The binder covered a surface of the Leptospira interrogans N-acetylmuramoyl-L-alanine amidase formed by a long helix near the end of the target chain, a strand at its beginning, and the adjoining loops and helical turns. All structures and binding changes described here were computed from predicted interfaces, and none was measured.

Target sequence: MFISLHCNSSINEEVNGFEIYYLSQTPSTESARETALLENKILKAKGSPVVKKIQAGMMSSLIQRRSRILARSLESEMKKKLQPQILSRGVKKADFSVLRGSLMPAVLVEMGYLSHEKESKLLQSKSLQVKIAKSIVEGIRGYELAKH

Starting design: MEELERIELEGGDTITLYRRDDDPDTVTYEIRFRDGDSEHVLTMTFRADDDDDDPDVEVSADIVQ

Modelled complex:
């Protein structure tokens, strides 16, 4: 499995919460599409190679289904440990370049918004970082149990 | 390196969380998933940027087979 962890940002400094993405060419919401466009621009600006769309349709359905299971397991554990400090914005999907071409279940975790004053302070605190790390551990456990 | 959590799965597989404080600005968490004879490592690194006006949290994660 592949798990990418990022911090989100918005022009609207009141937007807050964590969210978890898996790869889809069809975004679940307009905000998911916009987040993917922003994250893809950041990745390109850092000089990371942009993974071109690959015709892997016969593998993508299985990988997408398993990626969704992984994302749901992570979201469940993050809700238990991070709320009410950081609320869940749900599991979403969009076309994230960091997730393209994966031959394994892959998710992007947006841990919260650096543009939001309180969340920015929380994300820098060791106590919240430990909660995130423990949430990832329990989410992997839940995924491993569910894939059987 | 400090072990924070250990989870044993049925069949003897394990998930272990470690913390490593590399320097005052950096904390690293390692999640080690042991599956039979294989071990997979996810590394999460939290760095405080040295720019006080715009603090950044950088995280890198990889699962190595």
């Amino acid at each position: 499995m592949f798990i990418s962890l990022h911090c989100n940002s918005s022009i609207n400094e009141e937007v807050n919460g964590f969210e978890i993405y898996y790869l889809s060419q069809t975004p679940s919401t307009e905000s998911a599409r916009e987040t993917a466009l922003l994250e893809n621009k950041i990745l390109k600006a850092k000089g990371s190679p942009v993974v071109k769309k690959i015709q892997a349709g016969m593998m993508s359905s299985l990988i997408q289904r398993r990626s969704r299971i992984l994302a749901r397991s992570l979201e469940s554990e993050m809700k238990k440990k991070l709320q009410p400090q950081i609320l869940s914005r749900g599991v979403k999907k969009a076309d994230f370049s960091v997730l393209r071409g994966s031959l394994m279940p892959a998710v992007l975790v947006e841990m919260g918004y650096l543009s939001h004053e309180k969340e920015s302070k929380l994300l820098q605190s060791k106590s919240l970082q430990v909660k995130i790390a423990k949430s990832i551990v329990e989410g992997i456990r839940g995924y491993e149990l569910a894939k059987h | 390196m400090e072990e924070l959590e250990r989870i044993e799965l049925e069949g003897g597989d394990t998930i272990t969380l470690y913390r490593r404080d590399d320097d005052p600005d950096t904390v690293t968490y390692e999640i080690r998933f042991r599956d039979g004879d294989s071990e997979h490592v996810l590394t999460m690194t939290f760095r405080a940027d040295d720019d006080d006006d715009d603090p950044d949290v950088e995280v890198s994660a990889d699962i190595v087979q």

In this 65-residue minibinder, the first three strands lay against the target helix, around A133, V137 and R141. The fourth and fifth reached target L5, M111 and L123. Each candidate was made from the current lead, initially the starting design, and compared with it. Substitutions always refer to the binder.

## Candidate 1

L17D+L42A lowered predicted affinity. Binder L17, on strand 2, had rested against target A133, K134 and V137, while L42, on strand 4, had only grazed target I3 and I136. The variant could not be placed reliably. A charge on a largely nonpolar helix face was plausibly costly, although the smaller residue at 42 may have contributed. The lead was unchanged.

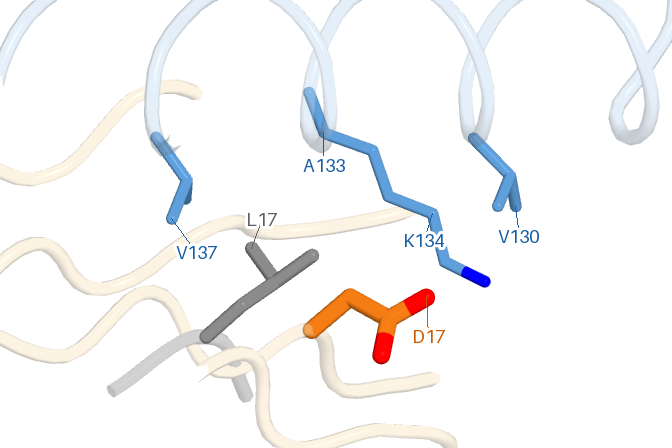
L17D is overlaid on the earlier pose near target A133, K134 and V137, with the old side chain gray, the new one orange and target residues blue. Here and below, any dashes link polar atoms that lie close in one sampled model; a bond that most other predictions lack is treated as absent in the text.

## Candidate 2

With Y29D+P55S+A61M, the modelled interaction got weaker. Binder Y29, on strand 3, had covered target Q129, V130 and A133, whereas P55 and A61, on strand 5, were peripheral. No dependable pose emerged. A short, charged aspartate may have suited that patch poorly, but its effect was not isolated. The starting design was retained.

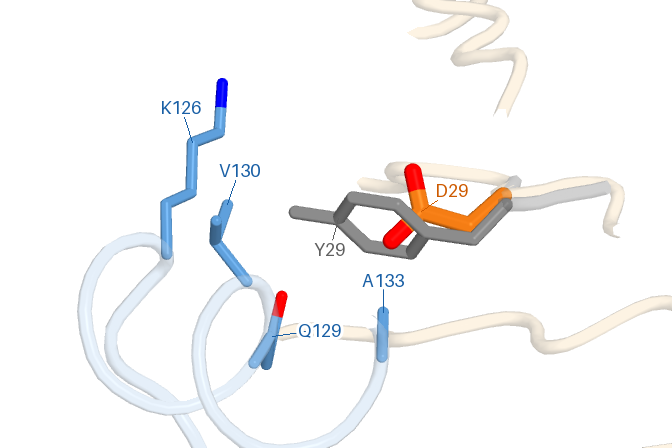
Y29D is overlaid on the earlier pose beside target Q129, V130 and A133.

## Candidate 3

I7T+L9I+R19Y+F46W left predicted affinity about the same. On binder strand 1, T7 lost target V137 and I9 lost target R141. In exchange, binder Y19 hydrogen-bonded to target K126, and the larger W46 added target I132 to the existing contacts with M111 and Q129. These gains and losses may have cancelled, and the set was not adopted.

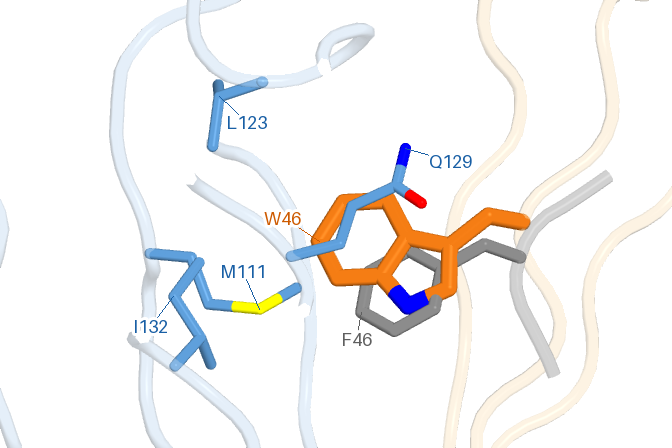
F46W is shown with target M111, L123, Q129 and I132.

## Candidate 4

I7V+D35K+V57S+V59T outperformed the current lead in silico. Binder V7 preserved the packing on target V137 and R141. On strand 3, D35 had made no lasting contact, but K35 formed a salt bridge with target E144, despite lying near target K147. On strand 5, S57 gave up packing on target C7 and L123, and T59 kept M111 but lost L5. The new charge pair is a plausible, unisolated source of the gain. All four substitutions were carried forward.

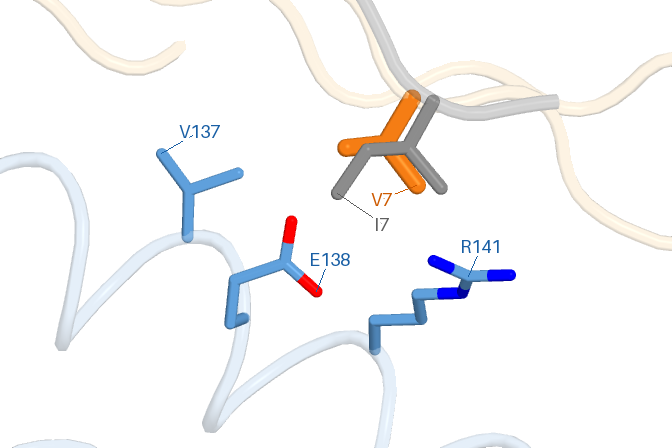
I7V is shown with target V137, E138 and R141.

## Candidate 5

E5H produced a predicted gain. Binder E5, on strand 1, had sat close to the like charge of target E138. Histidine hydrogen-bonded to that glutamate and lay against target K134 and V137, while binder Y29 gained a hydrogen bond to target Q129. The improvement belonged to this single substitution, probably because it replaced repulsion with favorable contacts. It joined the lead.

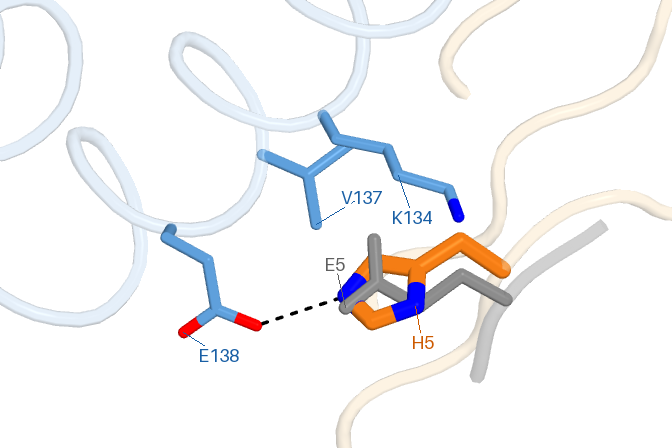
E5H is shown with target K134, V137 and E138.

## Candidate 6

F33A+K35R was much less likely to bind, by the model. Binder F33, on strand 3, had packed against target I140 and E144, and alanine reached neither. Binder R35 maintained the salt bridge to target E144 and remained near K147. Since the charge pairing survived, loss of the aromatic ring was the likelier cause. Both substitutions were discarded.

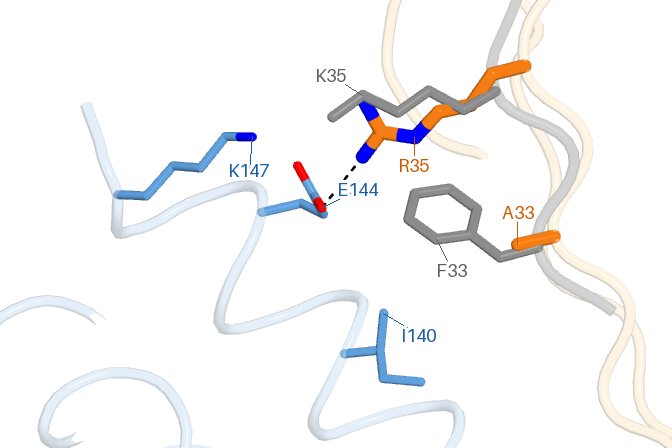
F33A and K35R are shown with target I140, E144 and K147.

## Candidate 7

For D21E+V27T+D52G, predicted affinity was higher. Binder D21, on strand 2, had only brushed target K126, whereas the longer glutamate formed a salt bridge with it. Binder T27 remained marginal, like the valine before it, and G52, in a loop, came lightly against target L114. The extra reach at 21 offers the simplest explanation, though it was not tested alone. This candidate became the current lead.

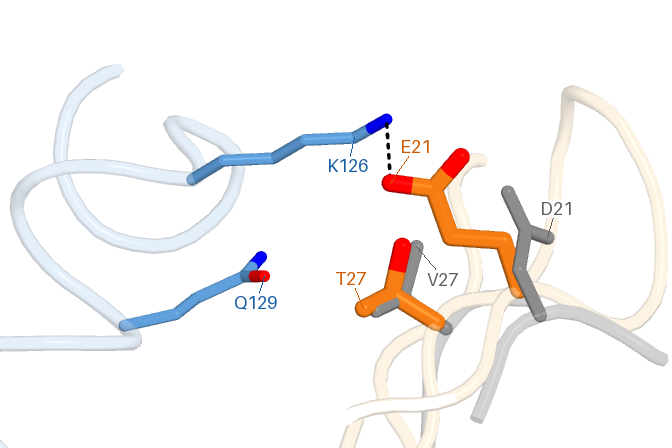
D21E and V27T are shown with target K126 and Q129.

## Candidate 8

L4A+Y29T+F46Y caused a large predicted loss. In the lead, binder L4 contacted target V130, Y29 packed on target Q129, V130 and A133 and hydrogen-bonded to Q129, and F46 lay on target M111 and Q129. The variant's placement was uncertain. Shortening two neighbors of target V130 may have uncovered that patch, but the added hydroxyl at 46 could also have mattered. None was kept.

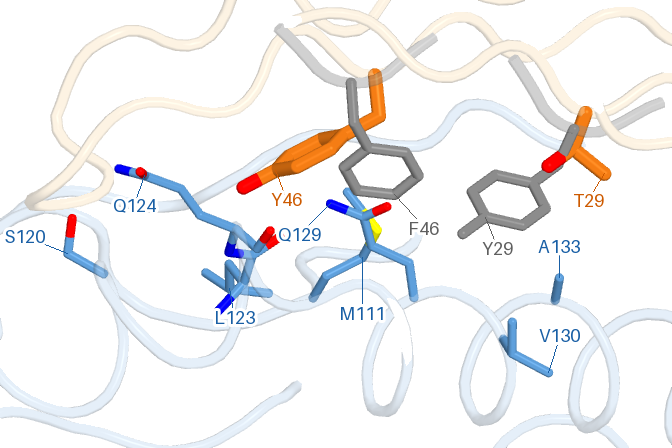
Y29T and F46Y are overlaid on the earlier pose near target M111, Q129, V130 and A133.

## Candidate 9

The modelled interaction became far weaker with L9E+I15E+S57I. Binder L9 had lain along target R141 and E144, and I15, on strand 2, against target V137, I140 and R141. Binder S57 had no persistent partner. No trustworthy pose was obtained. Although an arginine was nearby, the glutamates probably sacrificed nonpolar packing and brought negative charge toward target E144. The lead stood.

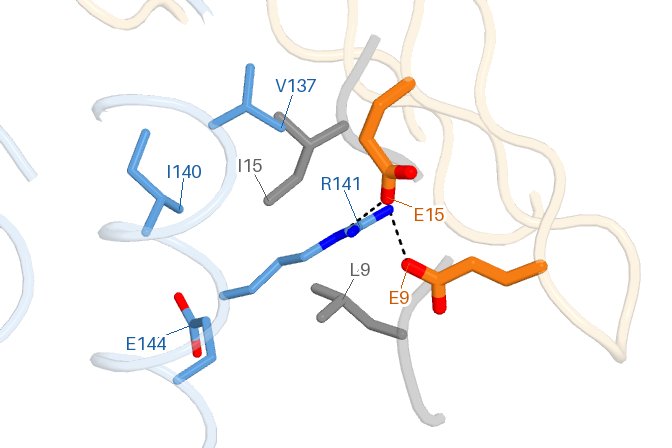
L9E and I15E are shown with target V137, I140, R141 and E144.

## Candidate 10

H5N+L9K+L42F underperformed badly in silico. The substitutions replaced binder H5, the partner of target K134, V137 and E138, along with L9 beside target R141 and L42 against target L5. The model could not settle on a bound arrangement. Asparagine offers less packing surface, lysine might repel target R141, and phenylalanine might crowd the target strand, but these possibilities were not separated. The candidate was dropped.

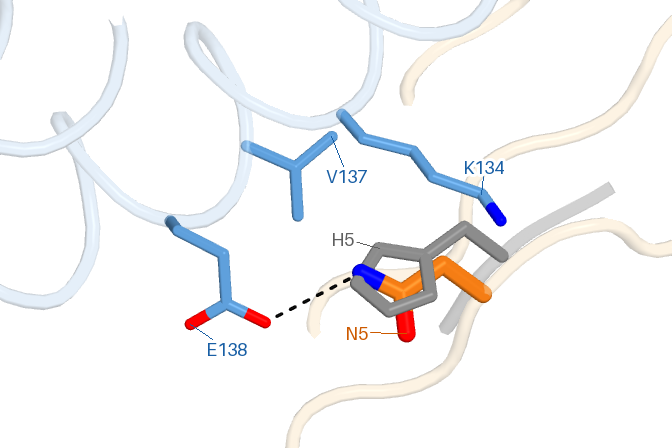
H5N is shown with target K134, V137 and E138.

## Candidate 11

I31F+A48L+T59Y gave a predicted loss. Binder F31 added target A133 to the contacts with I136 and V137, L48 reached target Q124, and Y59 made only glancing contacts. Meanwhile, binder L9 and F33 lost target E144, and I15 lost target R141. The bulkier residues may have eased the binder away from that end of the helix. The current lead was kept.

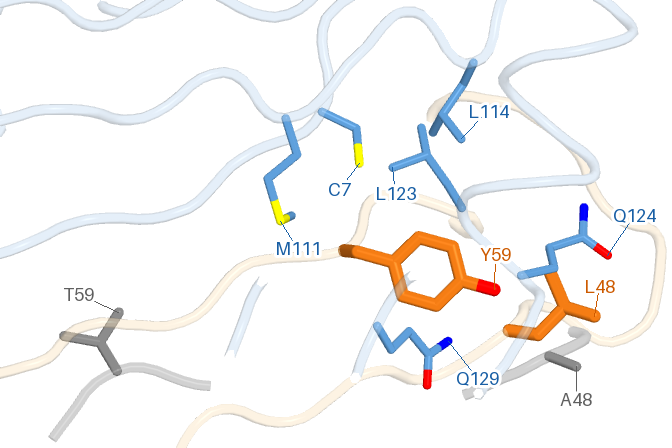
A48L and T59Y are shown near target M111, L123 and Q124, with the old binder overlaid on the new pose.

## Candidate 12

V7M lowered predicted affinity sharply. Methionine retained target V137 and R141 and added E138, and binder I63 gained packing and a backbone hydrogen bond with target M1. However, binder H5 lost target V137. The contacts do not readily explain so large a decline, though a long, flexible side chain may fit here less well than a compact, branched one. Valine was retained.

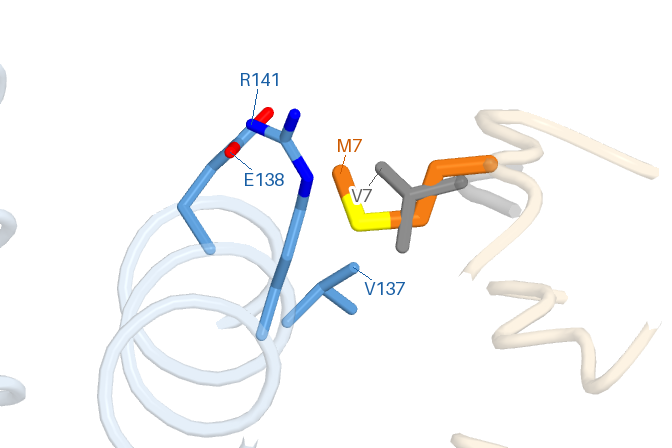
V7M is shown with target V137, E138 and R141.

## Candidate 13

By the model, Y29N+M44I+D62S was far less likely to bind. Binder Y29 had bonded to target Q129 and covered V130 and A133, while M44, on strand 4, had spanned target L5 and A133. Binder D62 scarcely met target F2. The variant had no reliable pose. Asparagine may have been too short, or branched isoleucine unable to follow methionine's path. The lead did not change.

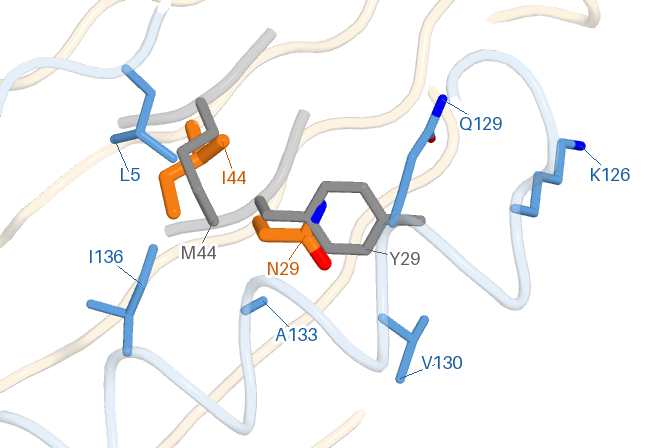
Y29N and M44I are shown with target L5, Q129, V130 and A133.

## Candidate 14

Predicted affinity was lower for I15A+F33Y. Binder I15 had fitted against target V137, I140 and R141, but alanine only grazed V137. Binder Y33 exchanged packing on target I140 and E144 for a hydrogen bond to E144. That bond apparently did not offset the nonpolar contact lost at the two positions. Neither substitution was adopted.

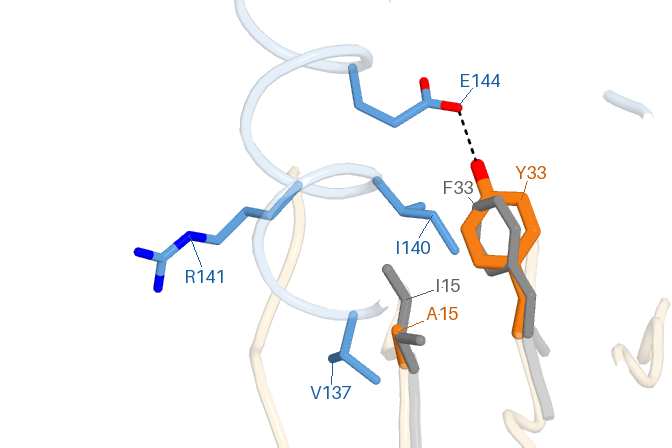
I15A and F33Y are shown with target V137, I140, R141 and E144.

## Candidate 15

F46W+D53I+P55V strengthened the modelled interaction. Binder W46 kept target M111 and Q129. On strand 5, two positions without stable contacts became engaged, I53 with target L123 and Q124, and V55 with target M111. The pose shifted, and binder T59 hydrogen-bonded to the backbone of target I3. F46W had also appeared in candidate 3 without a net gain, so the new nonpolar residues on strand 5 seem the likelier contributors. All three were carried forward.

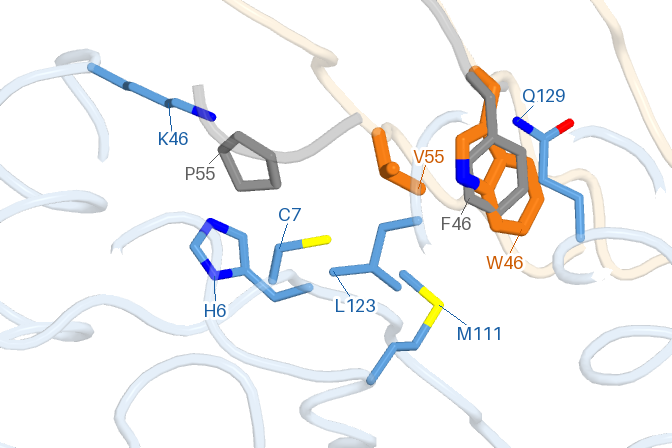
F46W and P55V are shown with target H6, M111, L123 and Q129.

## Candidate 16

Y29Q+A61T raised predicted affinity. Binder Q29 gave up the tyrosine's packing on target Q129, V130 and A133 and hydrogen-bonded to the backbone of Q129, while T61 remained unengaged. Binder I31 gained target A133, and V55 gained target H6. The ring was therefore dispensable in this lead. Glutamine may reach a bond unavailable to the shorter aspartate, threonine and asparagine, although those were tried alongside other changes in earlier leads. Both substitutions were kept.

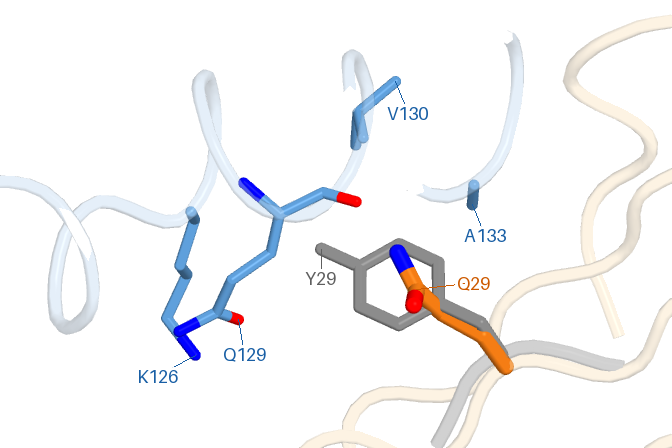
Y29Q is shown with target Q129, V130 and A133.

## Candidate 17

F33Y+M44L+S60E made no appreciable difference in silico. Binder Y33 preserved packing on target M1, I140 and E144 and added a hydrogen bond to E144. Binder L44 contacted target L5 as methionine had, and position 60 stayed unengaged. Tyrosine thus appeared tolerated, which points toward I15A as the liability in candidate 14. The lead was left as it was.

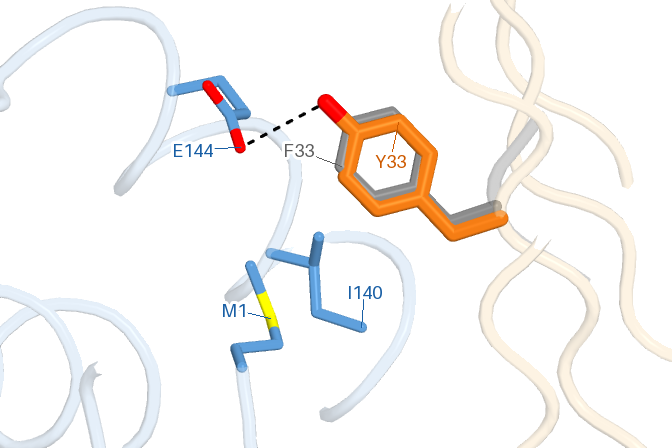
F33Y is shown with target M1, I140 and E144.

## Candidate 18

D13N+H40T was more likely to bind, by the model. Binder position 13, on strand 2, had no regular contact before or after, and T40, on strand 4, only skimmed target M1. Elsewhere, binder K35 packed against target E144 and no longer sat near K147, and M44 regained target A133. The substituted residues' own contacts do not explain the gain, which may have been indirect. Both were adopted.

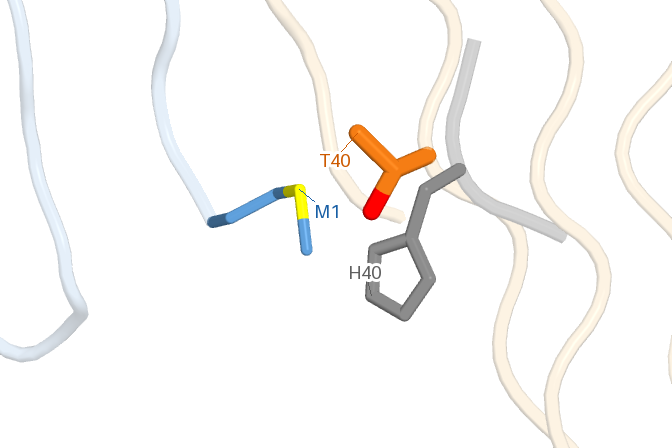
H40T is shown with target M1.

## Final design

Candidate 18 was the best overall, with a confidently modelled interface and much higher predicted affinity than the starting design. It carried E5H+I7V+D13N+D21E+V27T+Y29Q+D35K+H40T+F46W+D52G+D53I+P55V+V57S+V59T+A61T.

Final sequence: MEELHRVELEGGNTITLYRREDDPDTTTQEIRFRKGDSETVLTMTWRADDDGIDVDSETSTDIVQ

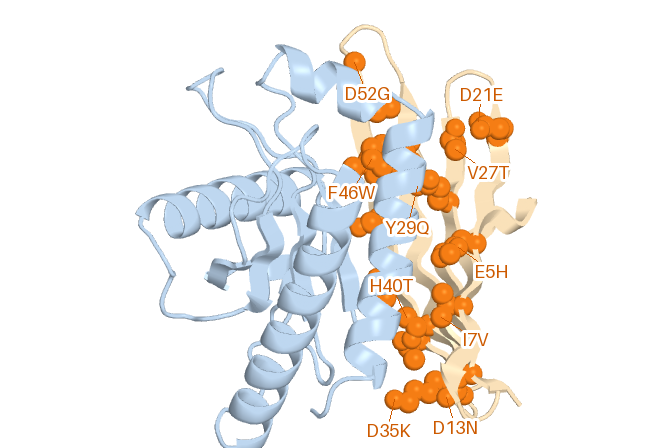
The final complex is shown with the target pale blue, the binder pale orange and side chains that differ from the start as orange spheres.

The predictions favored nonpolar coverage of the target helix from A133 to E144. This came from a compact, branched residue at binder position 7, aliphatic residues at 9, 15, 17 and 31, and an aromatic ring at 33. Around that core, they favored polar partners of suitable charge and length: binder H5 for target E138, E21 for target K126, K35 for target E144, and Q29 for the backbone of target Q129.

On the other side, the favored design placed binder L42 and M44 against target L5, W46 and V55 against target M111, and I53 against target L123. Small hydroxyl-bearing residues at binder 57 and 59 accompanied hydrogen bonds to the backbone of target L5 and I3, and binder D56 paired with target K46.

The predictions disfavored glutamate at binder 5 and methionine at 7, the two cases isolated by single substitutions. Combined substitutions also argued against charges at 9, 15 or 17, alanine at 15 or 33, short polar residues at 29, and added bulk at 31, 48 and 59 together.